The target is a Halobacterial output domain-containing protein from Halococcus, possibly a single domain of it.

Target sequence: MSTTESLTNRERVENALAALLETDENGNSYRYFRASDLNDIDPEVSGAIAGSHLPTIEEESPLSNGLVVDRYTDTDCGPTLWTVRREQ

Starting antibody Fv, numbered sequentially along each chain: VH: QVQLVQSGAEVKKPGASVKVSCKASGYTFRYHDLNWVRQAPGQGLEWMGWISPMLGLTNYAQKVQGRVTMTADTSTSTAYMDLRSLRSDDTAVYYCAREYLRIDGDIREYIDVWGQGTTVTVSS VL: DIVMTQTPLSLSVTPGQPASISCKSSQSLLDSDGFTLLYWYLQKPGQPPQLLIYEASNRYSGVPDRFSGSGSGTDFTLKISRVEAEDVGIYYCMQDLKLPYTFGQGTKVEIK

Modelled complex:
Amino acid sequence: MSTTESLTNRERVENALAALLETDENGNSYRYFRASDLNDIDPEVSGAIAGSHLPTIEEESPLSNGLVVDRYTDTDCGPTLWTVRREQ
Amino acid sequence: QVQLVQSGAEVKKPGASVKVSCKASGYTFRYHDLNWVRQAPGQGLEWMGWISPMLGLTNYAQKVQGRVTMTADTSTSTAYMDLRSLRSDDTAVYYCAREYLRIDGDIREYIDVWGQGTTVTVSS
Amino acid sequence: DIVMTQTPLSLSVTPGQPASISCKSSQSLLDSDGFTLLYWYLQKPGQPPQLLIYEASNRYSGVPDRFSGSGSGTDFTLKISRVEAEDVGIYYCMQDLKLPYTFGQGTKVEIK
């Protein structure tokens, strides 16, 4: 098997977030999601993989491609609900 | 019991400002967006914008962009809509309305509970 | 903006008879997740609007089963199987697929 550059787990999570947002027709809208919802977009992104990266992505937001991730609910109150949007 | 209680009627002159309050009870205020919708006398409903108390985000209808500021105070569970440079065609009943966020299963949103309305009259 | 067009604008109904209200949108209200973002509200005299139907066909909690919503894409219908005196008011369809959220012009329902 030839060596090909594969996406890191962090890159897969970021790509899944961008893809989730691309389905929104409102342009300025944000999307709610749980970490496990990204698995519907990329089967290689488990809820555990997404959940391990989302806090850091949130902290680093806005990302260089303009993505902004925010925590909508705290894990102390049950499953974490996140939002993703593009920077204004 | 989910309830939105708005401030009382206002009479204003053109060029003035009005600030309408909307106090929420019976639910976790910061988890639900609030919409503002107005209704001119004998007319239909016109969406003005929404505020997300959790995210600190707003979105305003283009018709009122630049004249409206929507804010929320999570410590008092109260939202505010400030409309400036009033004109006679701003005469309306102003409603706040909760956008319910359902996360039990699919993530769904819909406007379900409305305040009683605040009549704002703008006349010379 | 998505234009919402209701017909008729006024409807006079004999008590106990059915009523039907049409709402047409200028573009499809189907979202990317497969839900149809069309809502029906009733505004009784002197009251704020109240939610009847969400996502085209789901009755909101406490709404009597004589109310039903149907339709897809751009064509939607609210039906009242037997109109009662308490159903008097103005009915609005609304979409929240795209900003700005927009309402139909309203259909006033009266009892003959």

All structures here are computed, and every statement about binding rests on prediction rather than experiment.

The first design makes three VH swaps, D to S at position 33, L to V at position 57 and I to V at position 107, and predicted binding is essentially unchanged. VH S33 gives up a hydrogen bond to target Y30, while VH V57 keeps contact with target R85 and adds Y30. VH I107 lies against target Y32, F33, R34 and L81, but the shorter valine reaches only Y32. A new backbone hydrogen bond between VL L99 and target N26 may help offset these losses. The starting design stays in place.

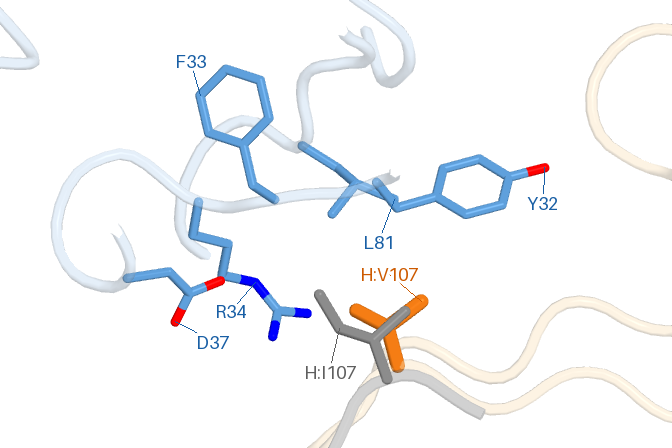
VH I to V at position 107 near target Y32, F33, R34 and L81, with the old side chain gray, the new one orange and target residues blue. Here and below, any dashes link polar atoms that lie close in one sampled model; only those that persist from model to model count as bonds in the text.

Two swaps in CDR-H2 of VH, S to N at position 52 and M to N at position 54, give a predicted gain. The serine only grazes target Y30 and Y72, whereas VH N52 hydrogen bonds to both. VH N54 keeps the methionine's contact with target Y72 and adds a hydrogen bond to its backbone. Amides can both donate and accept hydrogen bonds, which plausibly suits this tyrosine-rich surface. Both swaps are carried forward in what is now the best design so far.

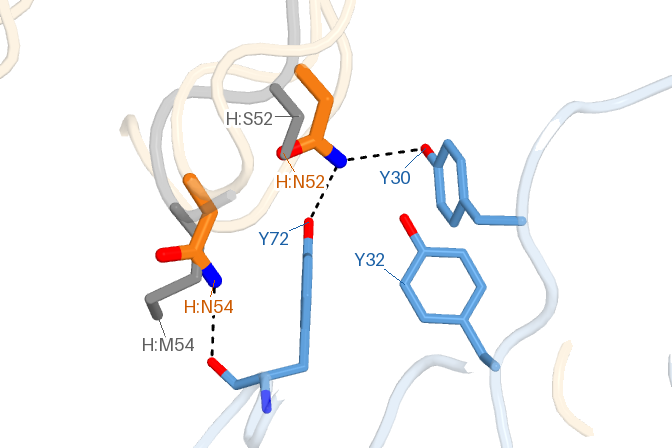
VH S to N at position 52 and M to N at position 54, with target Y30, Y32 and Y72.

Changing VH N to I at position 52 and VH I to P at position 103 is predicted to destabilize the complex severely. The antibody can no longer be placed reliably on the target. Isoleucine cannot make the side-chain hydrogen bonds of VH N52, and proline may distort CDR-H3 where its backbone bonds to target R34. Either could be responsible, and neither is kept.

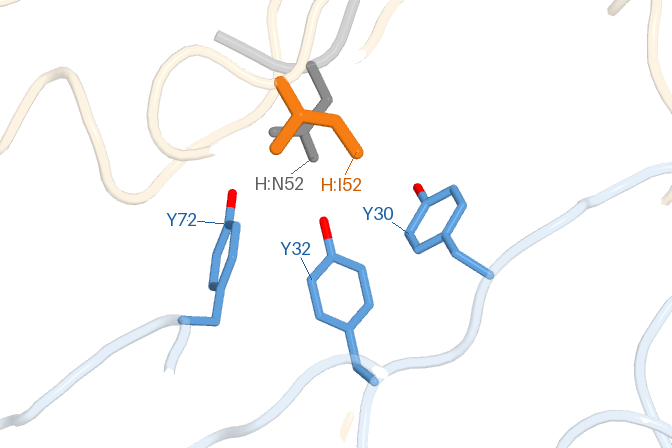
VH N to I at position 52, with target Y30, Y32 and Y72.

The next design combines VH L to T at position 101 with VL D to N at position 31, for a large predicted loss. VH L101 spans target Y32 and Y72, but threonine touches only Y32. VH N52 also loses its hydrogen bond to target Y72, and VH N54 and L55 stop resting against that residue. VL N31 gains a hydrogen bond to target E25, apparently too little to make up for the weakened hold on Y72. Both swaps are dropped.

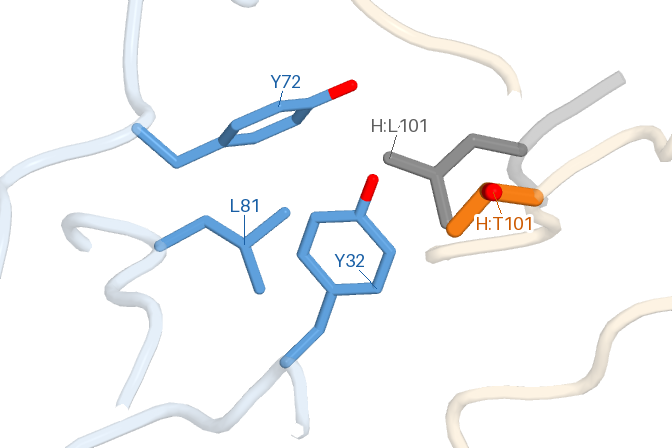
VH L to T at position 101, with target Y32, Y72 and L81.

Swapping VH D to N at position 33 and VL L to R at position 97 is predicted to stabilize the complex. VH N33 preserves the hydrogen bond to target Y30 without the charge, although VH N52 loses its own bond there. The VL leucine only brushes target E25 and N26, while the arginine lies along E25, forms a salt bridge with it and hydrogen bonds to its backbone. Both swaps add net positive charge, which may suit this acidic target. The pair joins the best design so far.

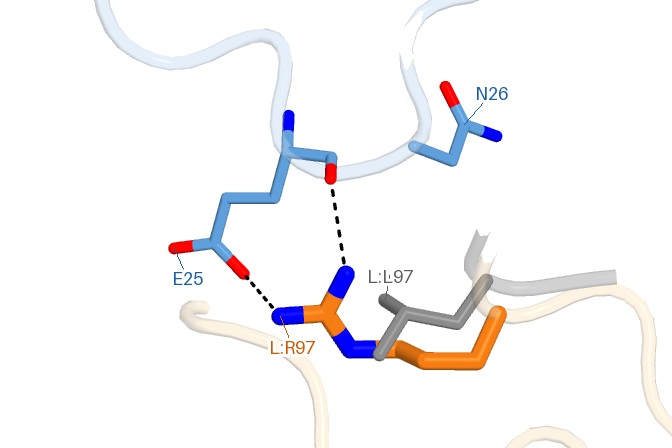
VL L to R at position 97, with target E25 and N26.

A design with VH L to I at position 55 and VL S to K at position 32 brings a predicted loss. VH L55 sits against target D70, Y72 and T83. Isoleucine keeps Y72 and picks up Y30 but leaves the other two, perhaps because it branches closer to the backbone. VL K32 makes closer contact with target E25, including a backbone hydrogen bond, but forms no salt bridge. The best design so far is unchanged.

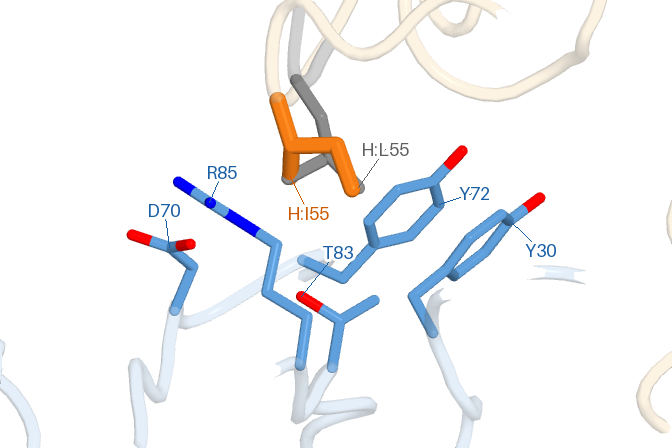
VH L to I at position 55, with target Y30, D70, Y72, T83 and R85.

With VH N to D at position 52 and VH L to S at position 57, the predicted loss is large, and no dependable binding arrangement emerges. In the best design so far, VH N52 hydrogen bonds to target Y32 and Y72, and VH L57 covers Y30. Aspartate has the shape of asparagine but is charged and lacks its donor group, while serine removes hydrophobic surface. The two effects cannot be separated, and both swaps are set aside.

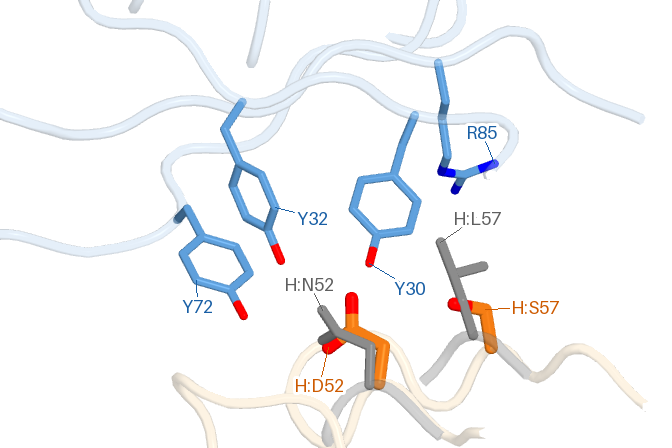
VH N to D at position 52 and L to S at position 57, laid onto the earlier design's pose beside target Y30, Y32, Y72 and R85.

Three swaps together, VH I to Y at position 103, VL D to N at position 33 and VL D to N at position 96, yield a predicted gain. VH Y103 keeps the backbone hydrogen bond to target R34 and the contact with L81. VL position 33 has no consistent target contact before or after, and VL position 96 still only skims target N26. These contacts do not explain the gain, though removing negative charge may help, as may a new hydrogen bond from VH Y31 to the backbone of target D74. This becomes the best design so far.

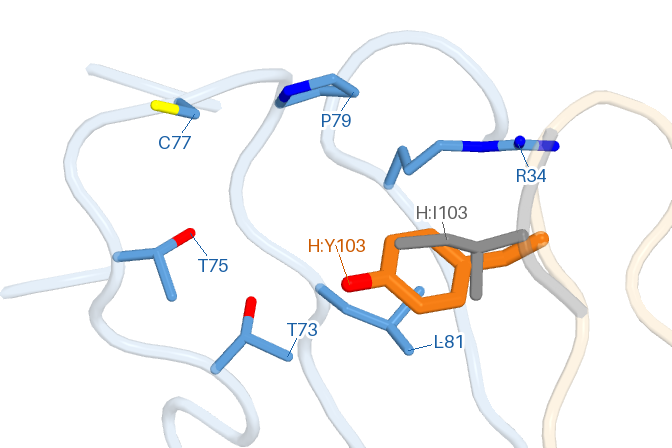
VH I to Y at position 103, with target R34, T73, P79 and L81.

Replacing VH Y with F at position 31 and VH I with K at position 107 is predicted to destabilize the complex sharply. Without the hydroxyl, VH F31 loses the hydrogen bonds to target D74, though its backbone still bonds to Y72. VH K107 gains a hydrogen bond to the backbone of target Y32 but gives up the isoleucine's contact with R34, and VH Y103 also loses its bond to R34. Neither swap is retained.

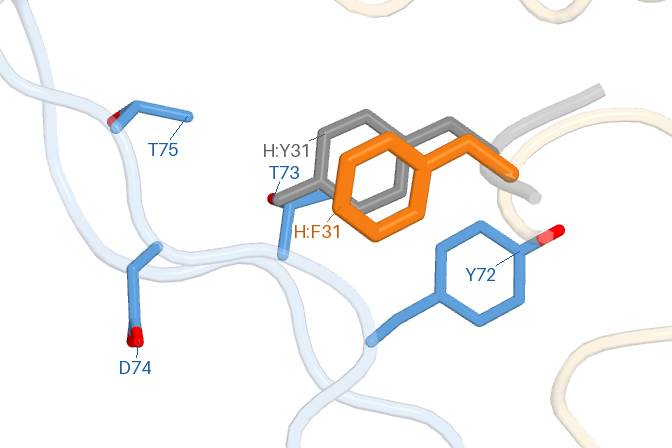
VH Y to F at position 31, with target Y72, T73, D74 and T75.

VH N to L at position 54 and VL N to Y at position 96 together cause a large predicted loss. The leucine still rests on target Y72 but cannot make the amide's hydrogen bond to its backbone. VL Y96 loses even the faint contact with target N26, and VH E109 loses a hydrogen bond to Y32. The result fits a preference for a polar side chain at VH position 54, without isolating it. Both asparagines stay.

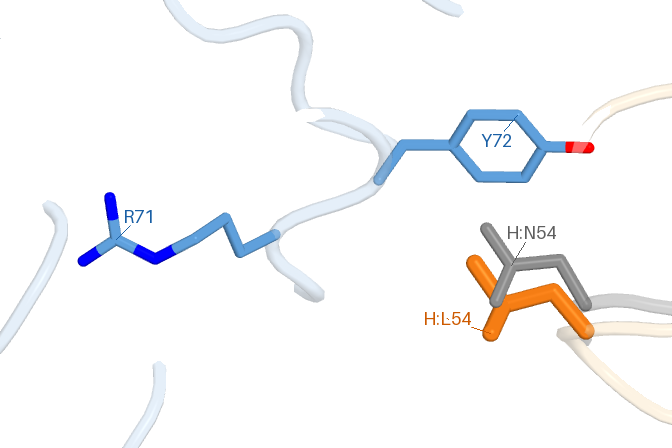
VH N to L at position 54, with target R71 and Y72.

Swapping VH E to S at position 109 and VL R to S at position 97 leaves predicted binding about level. VH S109 loses the glutamate's hydrogen bond and contact with target Y32, and VL S97 loses the arginine's salt bridge and other contacts with E25. Meanwhile, VH N52 regains target Y30 and VH I107 regains F33. These gains may compensate, or removing opposite charges may balance out, so the salt bridge does not appear essential. The best design so far stands.

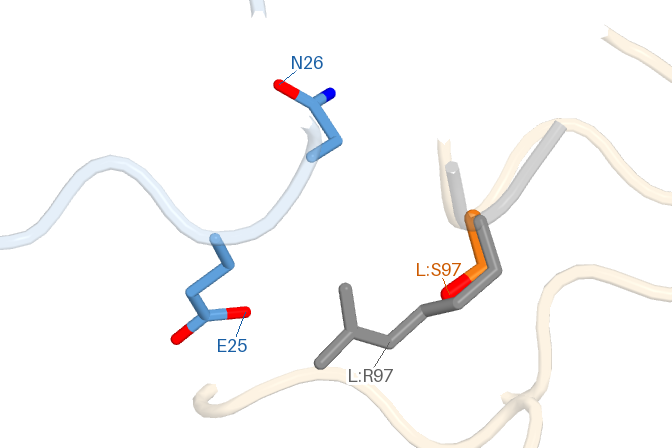
VL R to S at position 97, with target E25 and N26.

The design carrying VH H to I at position 32 and VH G to N at position 105 shows a large predicted loss. Locally little changes: VH position 32 remains at the fringe of target Y72, and VH position 105 keeps its backbone hydrogen bond to R34. However, VH Y31 loses hydrogen bonds to target Y72 and D74, and VH N52 loses its bond to Y72. The swaps may therefore act indirectly by reshaping the loops. They are discarded.

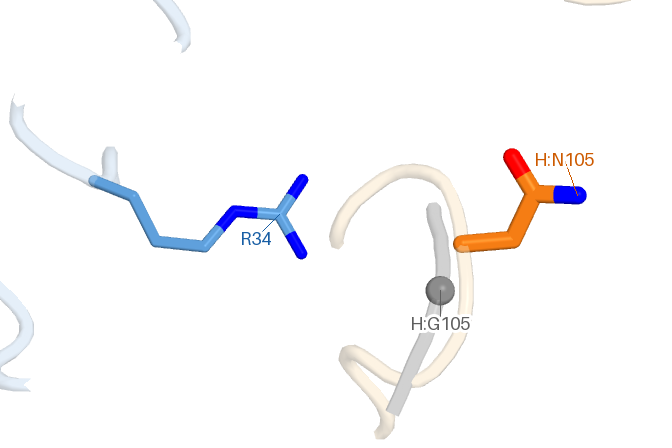
VH G to N at position 105, with target R34.

Changing VH N to F at position 52 and VH Y to G at position 103 is predicted to destabilize the complex greatly, leaving the antibody without a credible placement. Phenylalanine is bulky and cannot replace the hydrogen bonds to target Y32 and Y72, while glycine has no side chain to meet L81. Every replacement of VH N52 has ended this way, though always alongside another swap. Neither change is carried forward.

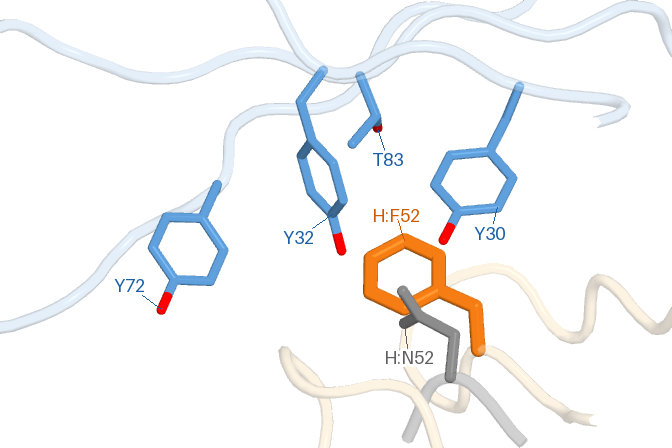
VH N to F at position 52, with target Y30, Y32, Y72 and T83.

VH L to V at position 55 with VH L to F at position 57 produces a large predicted loss. Of the leucine's neighbors, target Y30, D70, Y72 and T83, VH V55 reaches only D70. VH F57 spreads beyond target Y30 to S29, R85 and Q88, but VH N33, N52 and N54 lose hydrogen bonds to Y30 or Y72. Extra contact at the rim seems a poor trade for disturbing the center, and both leucines remain.

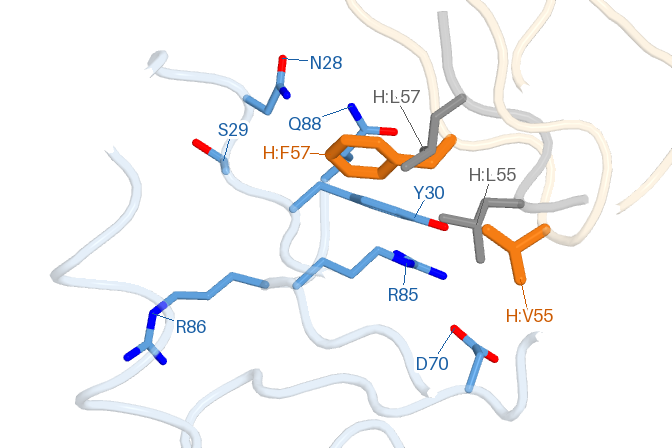
VH L to V at position 55 and L to F at position 57, with target S29, Y30, D70, R85 and Q88.

Pairing VH Y to F at position 31 with VH I to D at position 107 results in a large predicted loss. VH F31 keeps its contacts with target Y72 and T73 but again cannot bond to D74. VH D107 touches only target Y32, forming no salt bridge with R34, and VH G105 loses its backbone bond to R34. Both designs with VH F31 also put a charge at VH position 107, so the cause remains ambiguous. The swaps are not kept.

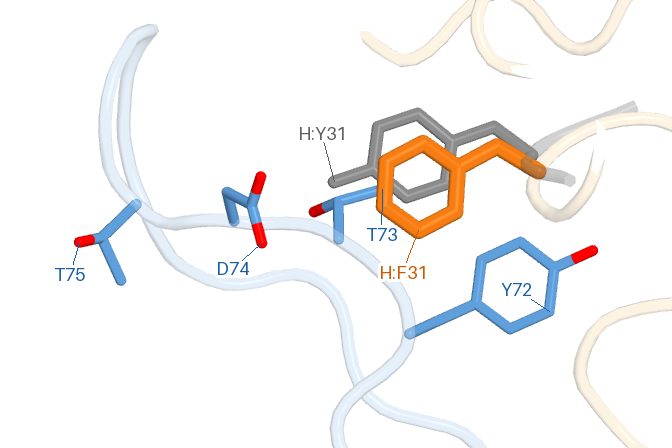
VH Y to F at position 31, with target Y72, T73, D74 and T75.

A design with VH Y to D at position 103 and VL L to D at position 99 is predicted to destabilize the complex strongly. VH D103 forms a salt bridge with target R34, but it leaves L81, and the backbone bonds from VH positions 103 and 105 to R34 disappear. VL D99 loses the leucine's backbone bond to target N26 and its contacts with G27 and N28. The new ion pair apparently cannot pay for these losses, and both swaps are dropped.

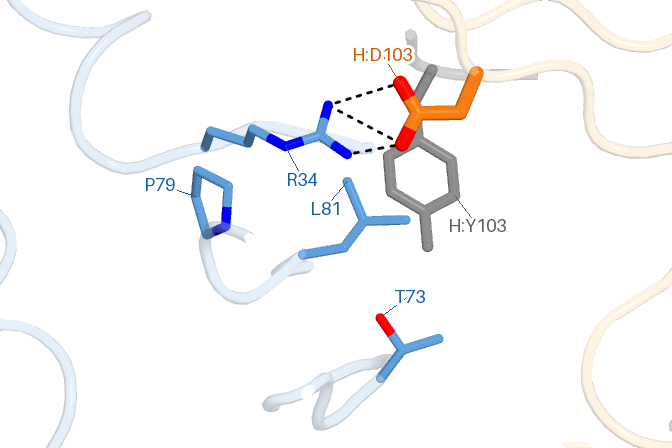
VH Y to D at position 103, with target R34, T73, P79 and L81.

Swapping VH R to Y at position 30 and VL D to H at position 31 gives a predicted loss. VH R30 forms a salt bridge with target D74, whereas the tyrosine only glances off Y72 and D74. VL position 31 stays marginal to target E25, so the missing salt bridge is the likelier cause. Neither swap is adopted.

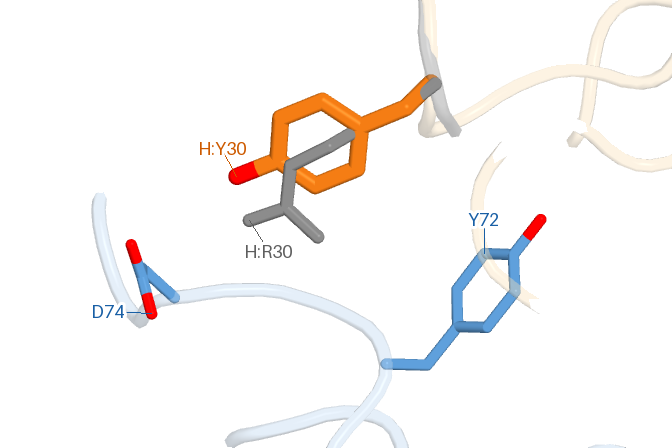
VH R to Y at position 30, with target Y72 and D74.

The best design overall carries VH N33, N52, N54 and Y103 with VL N33, N96 and R97. It is a large predicted gain over the start, with moderate confidence in the modelled interface.

Final sequence: VH: QVQLVQSGAEVKKPGASVKVSCKASGYTFRYHNLNWVRQAPGQGLEWMGWINPNLGLTNYAQKVQGRVTMTADTSTSTAYMDLRSLRSDDTAVYYCAREYLRYDGDIREYIDVWGQGTTVTVSS VL: DIVMTQTPLSLSVTPGQPASISCKSSQSLLDSNGFTLLYWYLQKPGQPPQLLIYEASNRYSGVPDRFSGSGSGTDFTLKISRVEAEDVGIYYCMQNRKLPYTFGQGTKVEIK

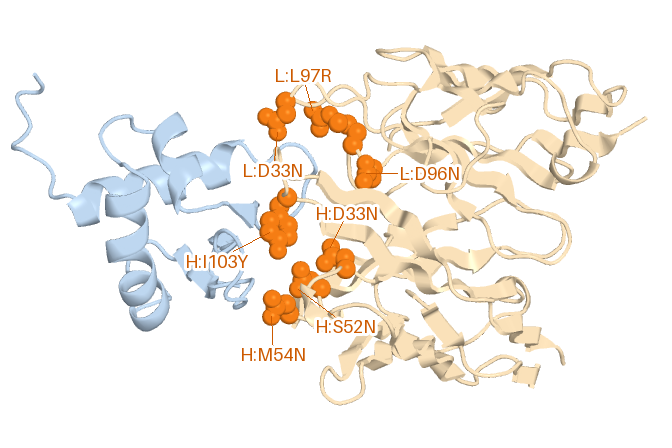
The final complex, with the target pale blue, the binder pale orange and side chains that differ from the start as orange spheres.

The predictions favor a binder centered on target Y30, Y32 and Y72. Neutral amides at VH positions 33, 52 and 54 supply hydrogen bonds there, while VH W50 and leucines at VH positions 55, 57 and 101 supply hydrophobic contact. Target D74 is met by a positive charge at VH position 30 and a tyrosine hydroxyl at VH position 31. Target R34 is held through the backbone at VH positions 103 and 105, with a sizable uncharged side chain at VH position 103 covering target L81 and an aliphatic one at VH position 107 against Y32. On the target loop from E25 to N28, the favored design uses VL L99 and VL R97, although the arginine looks replaceable.

The predictions disfavor replacing VH N52, putting beta-branched residues at VH positions 55 or 101, placing charges at VH positions 103 or 107, and adding aspartates at the interface. Because swaps always came in groups, these position-level preferences are inferences. The broadest is that new contacts at the edge are not expected to make up for loosening the hold on target Y72 or R34.